The binder, a nanobody, covered a patch of elongation factor Ts from Candidatus Beckwithbacteria where a nonpolar stretch of helix meets strands and loops carrying polar and charged side chains. All structures and outcomes described here were computed, and none was tested by experiment.

Target sequence: MVKPISLKQIKRLREATGVGIMEAKKALAESGGKETKAKELLKQWGIAKLAGREDKATDEGQVFAYVHHDGRLGSLVKLTCETDFVARSAEFRVLGKELALQAAAMEPKNPAALLKQTYVREPDKTVAELISATAVKVKEKITVAEIIRLAV

Starting binder sequence: EVQLVESGGGLVQPGGSLRLSCAASGFTDIRKYLIHWVRRAPGKGEELVARLLPILGITYYADSVKGRFTISADISKNTAYLQMNSLRVEDTAVYYCARIRPNEGTTLIRDPGAHWGQGTLVTVSS

Here is the predicted structure of the unmutated complex.
Amino acid sequence: MVKPISLKQIKRLREATGVGIMEAKKALAESGGKETKAKELLKQWGIAKLAGREDKATDEGQVFAYVHHDGRLGSLVKLTCETDFVARSAEFRVLGKELALQAAAMEPKNPAALLKQTYVREPDKTVAELISATAVKVKEKITVAEIIRLAV
Amino acid sequence: EVQLVESGGGLVQPGGSLRLSCAASGFTDIRKYLIHWVRRAPGKGEELVARLLPILGITYYADSVKGRFTISADISKNTAYLQMNSLRVEDTAVYYCARIRPNEGTTLIRDPGAHWGQGTLVTVSS
Repeated sequence: MVKPISLKQIKRLREATGVGIMEAKKALAESGGKETKAKELLKQWGIAKLAGREDKATDEGQVFAYVHHDGRLGSLVKLTCETDFVARSAEFRVLGKELALQAAAMEPKNPAALLKQTYVREPDKTVAELISATAVKVKEKITVAEIIRLAV
Repeated sequence: EVQLVESGGGLVQPGGSLRLSCAASGFTDIRKYLIHWVRRAPGKGEELVARLLPILGITYYADSVKGRFTISADISKNTAYLQMNSLRVEDTAVYYCARIRPNEGTTLIRDPGAHWGQGTLVTVSS
């Protein structure tokens, strides 16, 4: 007998993982209603979706800038994605602005170092996790292609 | 030698307020660091209470203090502050400040090799 999945389970899983209702419902259904197993499935599915897109070209994107108000600190981040549609999305622009701020604040040497840093606003999360969460939402590969930081 | 010295603790009734200070000495420029306030209650581990990156004004607060505590800095005095309002008995602890280098981008509570100072005791009781 298959137990019905409750709205409360779906809500808890969405709050814990940030995924949409349909993905949370699917993960709970495939885990027999077990929330811990559903969280593991959602993580694996997100990684699999990104891995299945590993050979996609990311020829679209934007350059995001941060310049501190005192003029003594600034950064540029070239963030790329697969389509112009995602490049213009609110999710992509929010991410890009935050990555520019992160690069200015935390002084990464290169994109690889940036990805390994903890996110300045939420110390429990890495920058890589921040990017991955957005990539899962927009269903496209997102790449930090370049960073530049200047300070006086 | 760089030193961070906490002050401003004391005995206060529930609902009261205190302002803690963290004065940096030596050639430390607090603009270049993340500043932490950390507390240790009797019989409990360390809790990161608040974080400030002074150069950008970015702050973080533990859920237990959000809305009641405010971290700030006065760059000209090389001093950070923790304004604690609406104090509760649960806020009773020794409070410490610490610095973290930005490019160490980790969960560090303080710079490697730095030692906690004496801290400043905050006691909230009726």

Residues are numbered sequentially along each chain, not by an antibody scheme. At the start, the binder's CDR2 lay across target His68, Leu73, Leu101, Ala105, Val120 and Pro123. CDR1 touched target Met106, and CDR3 reached target Met106, Glu107 and Thr118.

The first variant, with asparagine in place of Leu53 in CDR2 and phenylalanine in place of Thr107 in CDR3, was predicted to bind about as well as the start. Asparagine exchanged packing against target Ala105 for a hydrogen bond to its backbone. Phenylalanine rested on target Thr118 and Thr126, whereas threonine had only grazed the surface. The two effects could not be separated, and the starting design remained the running best.

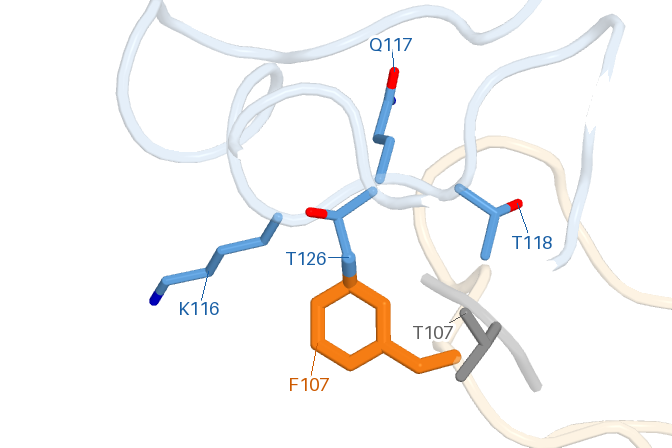
Phenylalanine (orange) in place of binder Thr107 (gray, overlaid on the new pose), with target Lys116, Gln117, Thr118 and Thr126 in blue. Only one of the repeated predictions is pictured each time, with dashes for its possible hydrogen bonds; the description keeps to bonds found in a majority of the models.

With phenylalanine in place of Leu56 in CDR2, affinity was expected to increase. Leucine had touched target His68, Leu73 and Ala105. The ring kept the latter two and reached target Tyr66, Leu101 and Ala104, probably filling this hydrophobic site more completely. This variant became the running best.

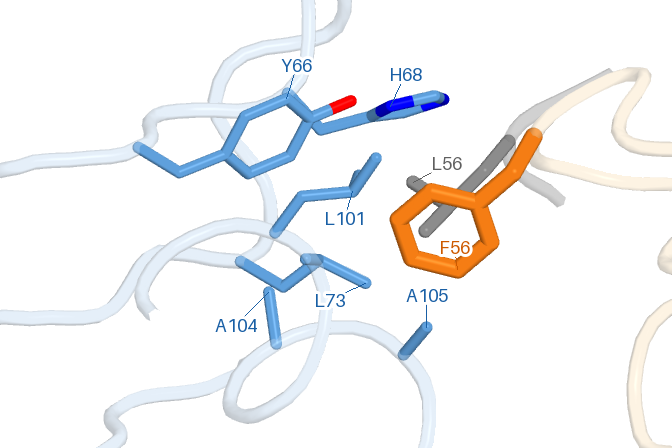
Phenylalanine in place of binder Leu56, among target Tyr66, His68, Leu73, Leu101, Ala104 and Ala105.

Given histidine in place of Leu53 and lysine in place of Ile55, both in CDR2, the nanobody was predicted to bind more readily. Leucine had by then rested on target Val120; histidine lay against target Ala105 and hydrogen-bonded to its backbone. Lysine kept isoleucine's backbone bond to target His68, touched target Leu73 and formed a salt bridge with target Asp70. Elsewhere, binder Leu48 met target Pro123, and binder Arg51 bonded to target Thr118. Both replacements were carried forward, their separate shares unresolved by this comparison.

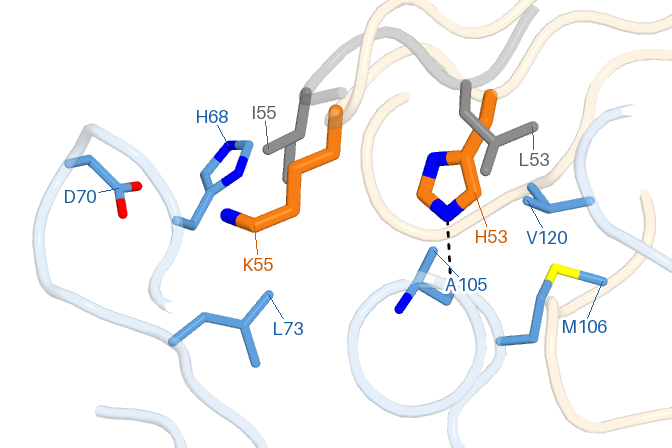
Histidine and lysine in place of binder Leu53 and Ile55, near target His68, Asp70, Leu73, Ala105 and Val120.

The variant with methionine in place of His53 was predicted to bind less avidly than the running best. Methionine touched target Ala105 and Val120 but could not donate histidine's hydrogen bond. Since asparagine had made such a bond without evident gain in a paired replacement, histidine's advantage may have come from bonding and packing together.

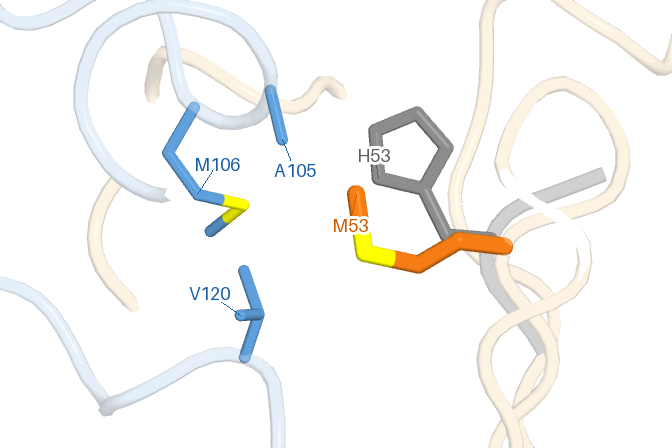
Methionine in place of binder His53, beside target Ala105, Met106 and Val120.

With valine in place of Arg51 in CDR2, computed affinity decreased. Arginine had hydrogen-bonded to target Thr118 and the backbone of Tyr119 and Val120, while lying against Pro123 in the same loop. Valine merely brushed that proline, and presumably lacked both the reach and the donors to hold the loop.

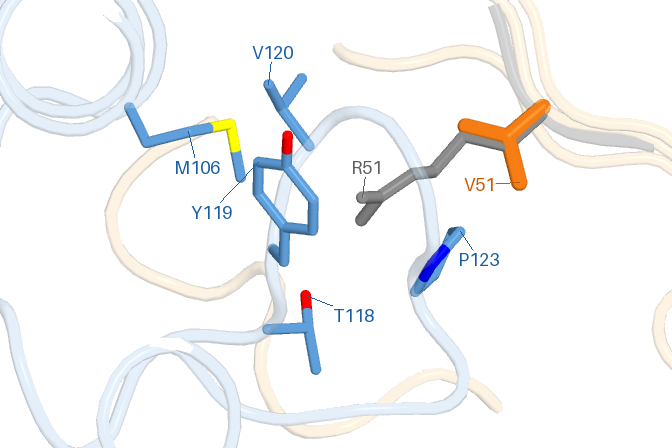
Valine in place of binder Arg51, with target Thr118, Tyr119, Val120 and Pro123.

Carrying serine in place of Asn103 and asparagine in place of Leu108, both in CDR3, the nanobody was expected to bind as before. Serine kept the contact with target Glu107 and added a main-chain hydrogen bond with target Met106. Neither residue at binder position 108 engaged the target consistently. The pair was not retained.

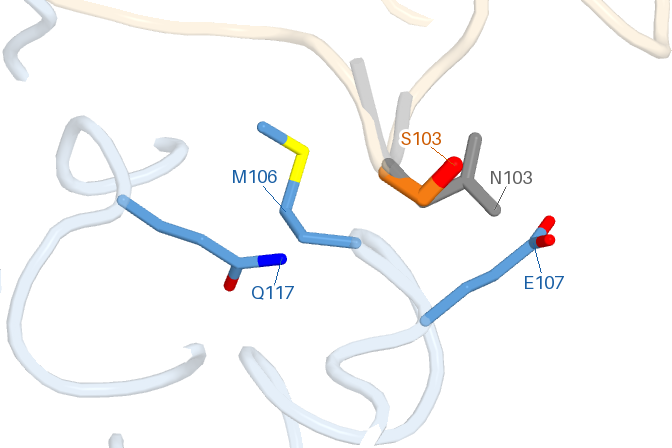
Serine in place of binder Asn103, near target Met106, Glu107 and Gln117.

The variant with glutamate in place of Lys55 was predicted to bind about as well as the running best. Glutamate hydrogen-bonded to target His68, but set a negative charge beside target Asp70, where lysine had formed a salt bridge. Tolerance of this reversal suggested that the bridge contributed little. Lysine stayed.

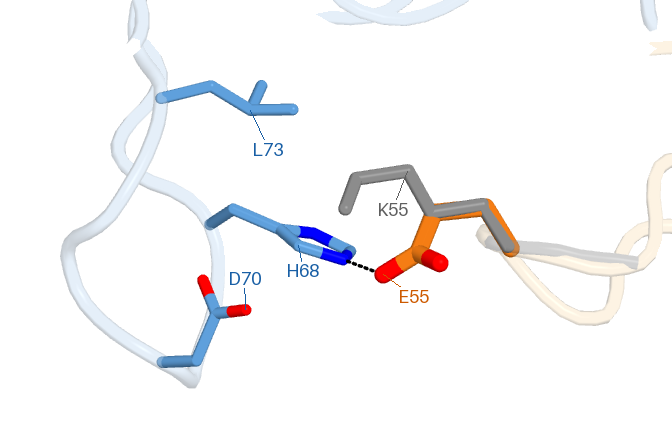
Glutamate in place of binder Lys55, with target His68, Asp70 and Leu73.

With serine in place of Arg51 and arginine in place of Lys55, affinity was expected to fall. Serine gave up the hydrogen bonds to target Thr118, Tyr119 and Val120. The new arginine preserved the bridge to target Asp70 but approached the like charges of target Arg72 and Arg149. The earlier valine result made the loss of binder Arg51 a plausible cause, although repulsion could have contributed.

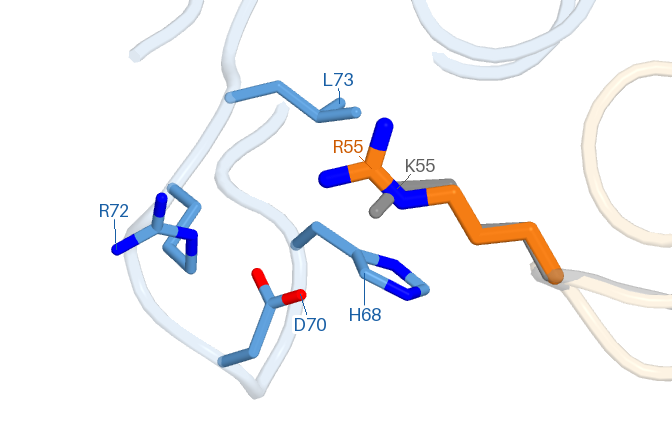
Arginine in place of binder Lys55, near target His68, Asp70, Arg72 and Leu73.

Given alanine in place of Gly105 in CDR3, the nanobody was predicted to bind more readily. Glycine had made no lasting contact in the running best. Alanine lightly touched target Met106 and Thr118, and binder Thr107 gained contact with target Asp124. These modest changes hardly explained the result; alanine may have steadied the loop by restricting its backbone. This variant became the running best.

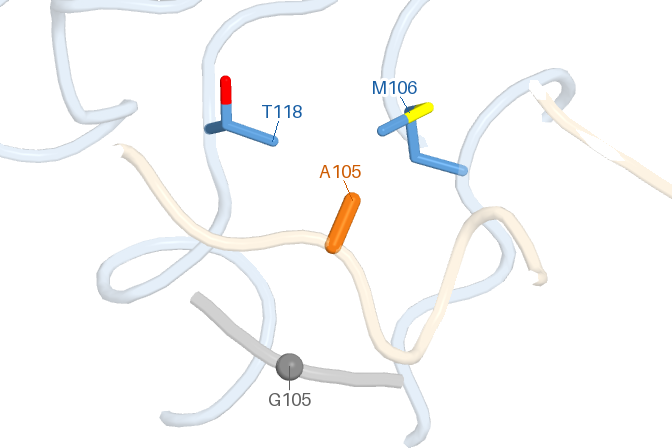
Alanine in place of binder Gly105, beside target Met106 and Thr118.

The variant with lysine in place of Arg51 and threonine in place of Phe56 was predicted to bind far less avidly than the running best. Lysine still reached the target's Val120 backbone and Pro123, but lost the bonds to its Thr118 and Tyr119. Threonine only skimmed the hydrophobic site that phenylalanine had occupied, and binder Lys55 lost contact with target Leu73. Both sites probably suffered, in unknown proportions.

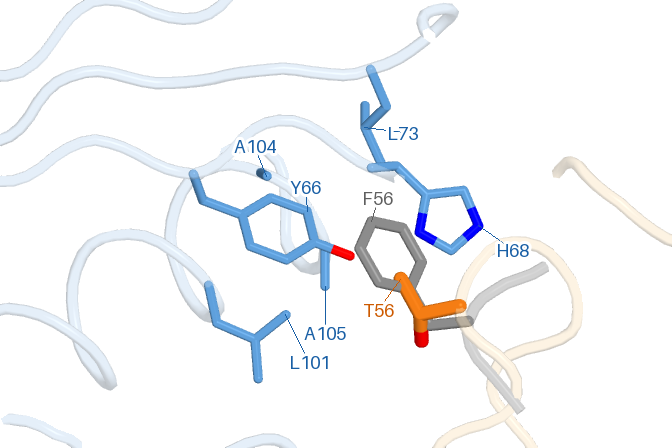
Threonine in place of binder Phe56, among target Tyr66, His68, Leu73, Leu101, Ala104 and Ala105.

With methionine in place of Leu34 in CDR1, modelled affinity stayed about level. Both side chains rested against target Met106, consistent with their similar size and nonpolar character. Leucine was kept.

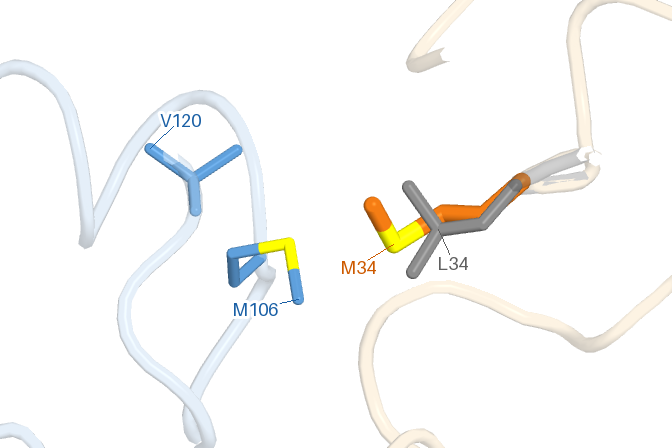
Methionine in place of binder Leu34, with target Met106 and Val120.

Bearing tryptophan in place of Leu34, the nanobody was expected to bind much less readily. The indole reached target Val120 as well as Met106. However, binder His53 lost its bond to target Ala105, binder Arg51 lost its bond to target Thr118, and framework Leu48 left target Pro123. The bulky ring appeared to have crowded neighboring interactions out of position.

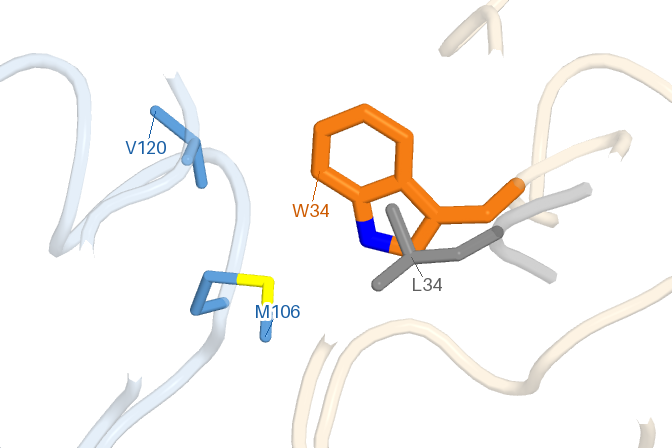
Tryptophan in place of binder Leu34, with target Met106 and Val120.

The variant with glutamate in place of Leu108 was predicted to bind about as well as the running best. Neither side chain made sustained contact with the target, which probably explained why the added charge mattered so little. It was not carried forward.

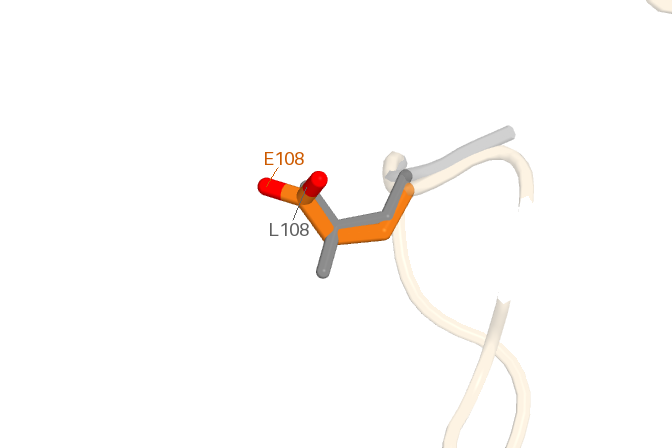
Glutamate in place of binder Leu108, with no target residue near enough to draw.

With phenylalanine in place of Pro102 in CDR3, affinity was expected to remain much the same. The ring kept proline's contact with target Met106 and added target Glu107, while binder Asn103 and Ala105 gained main-chain bonds to target Met106 and Thr118, respectively. Binder Lys55, however, lost its bond to target His68, and binder Thr107 left target Thr118 and Asp124. Gains and losses may have cancelled, and proline stayed.

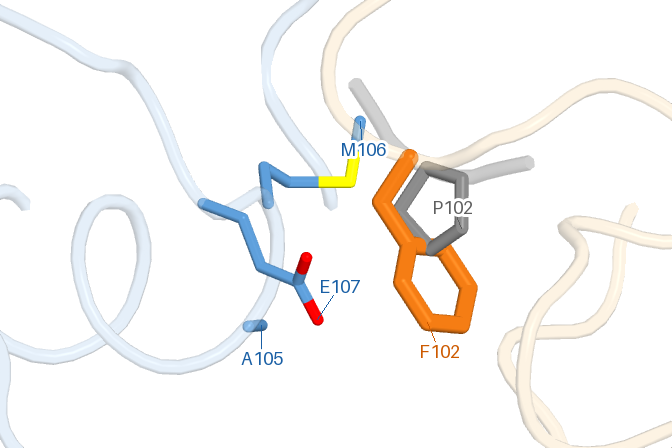
Phenylalanine in place of binder Pro102, near target Ala105, Met106 and Glu107.

Given tyrosine in place of Ile58 in CDR2, the nanobody was predicted to bind less readily. Both residues lay against target Leu101, Val120 and Arg121, and binder Asn103 even gained a main-chain bond with target Met106. The contacts did not explain the decline, though a larger, more polar ring may have fitted less comfortably.

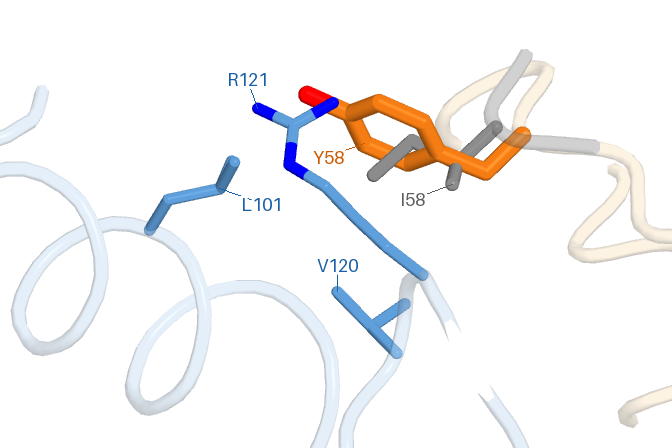
Tyrosine in place of binder Ile58, with target Leu101, Val120 and Arg121.

The variant with leucine in place of Lys55 and glycine in place of Asn103 was expected to bind about as well as the running best. Leucine kept the backbone bond to target His68 but not the contact with target Leu73. Glycine traded contact with target Glu107 for a main-chain bond with target Met106, and binder Ile58 lost touch with target Leu101. Neither replacement was kept.

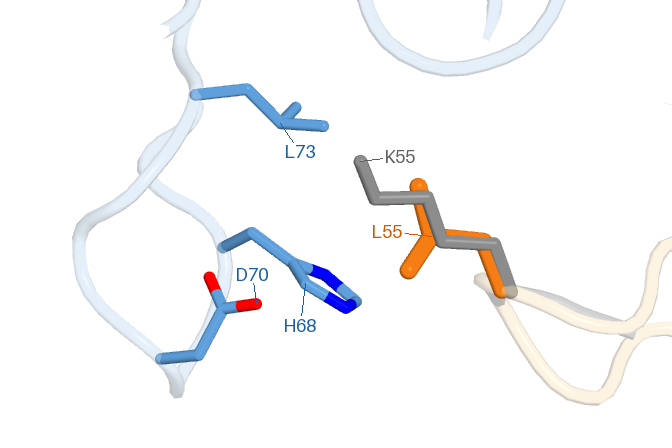
Leucine in place of binder Lys55, near target His68, Asp70 and Leu73.

The best design overall combined His53, Lys55, Phe56 and Ala105 in the binder. It was predicted to bind far better than the start, and its interface was modelled with confidence.

Final binder sequence: EVQLVESGGGLVQPGGSLRLSCAASGFTDIRKYLIHWVRRAPGKGEELVARLHPKFGITYYADSVKGRFTISADISKNTAYLQMNSLRVEDTAVYYCARIRPNEATTLIRDPGAHWGQGTLVTVSS

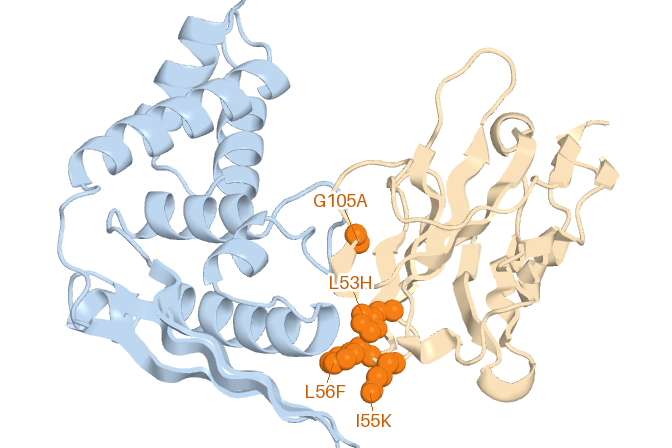
The final complex, with the target pale blue, the binder pale orange and side chains that differ from the start as orange spheres.

Against this target, the predictions favored an interface carried mainly by CDR2. They preferred phenylalanine at binder position 56 for the hydrophobic site between helix and strands, arginine at 51 to donate hydrogen bonds to the loop around target Tyr119, and histidine at 53 to pack against and bond to target Ala105. In support, they favored isoleucine over tyrosine at binder position 58, a medium-sized nonpolar residue at 34, and alanine over glycine at 105. Binder positions 55, 102, 103, 107 and 108 appeared more permissive, and extra contacts there did not reliably raise predicted affinity. The changes to avoid were shortening binder Arg51, removing the donor at 53, adding aromatic bulk at 34 or 58 and, probably, placing a small polar residue at 56.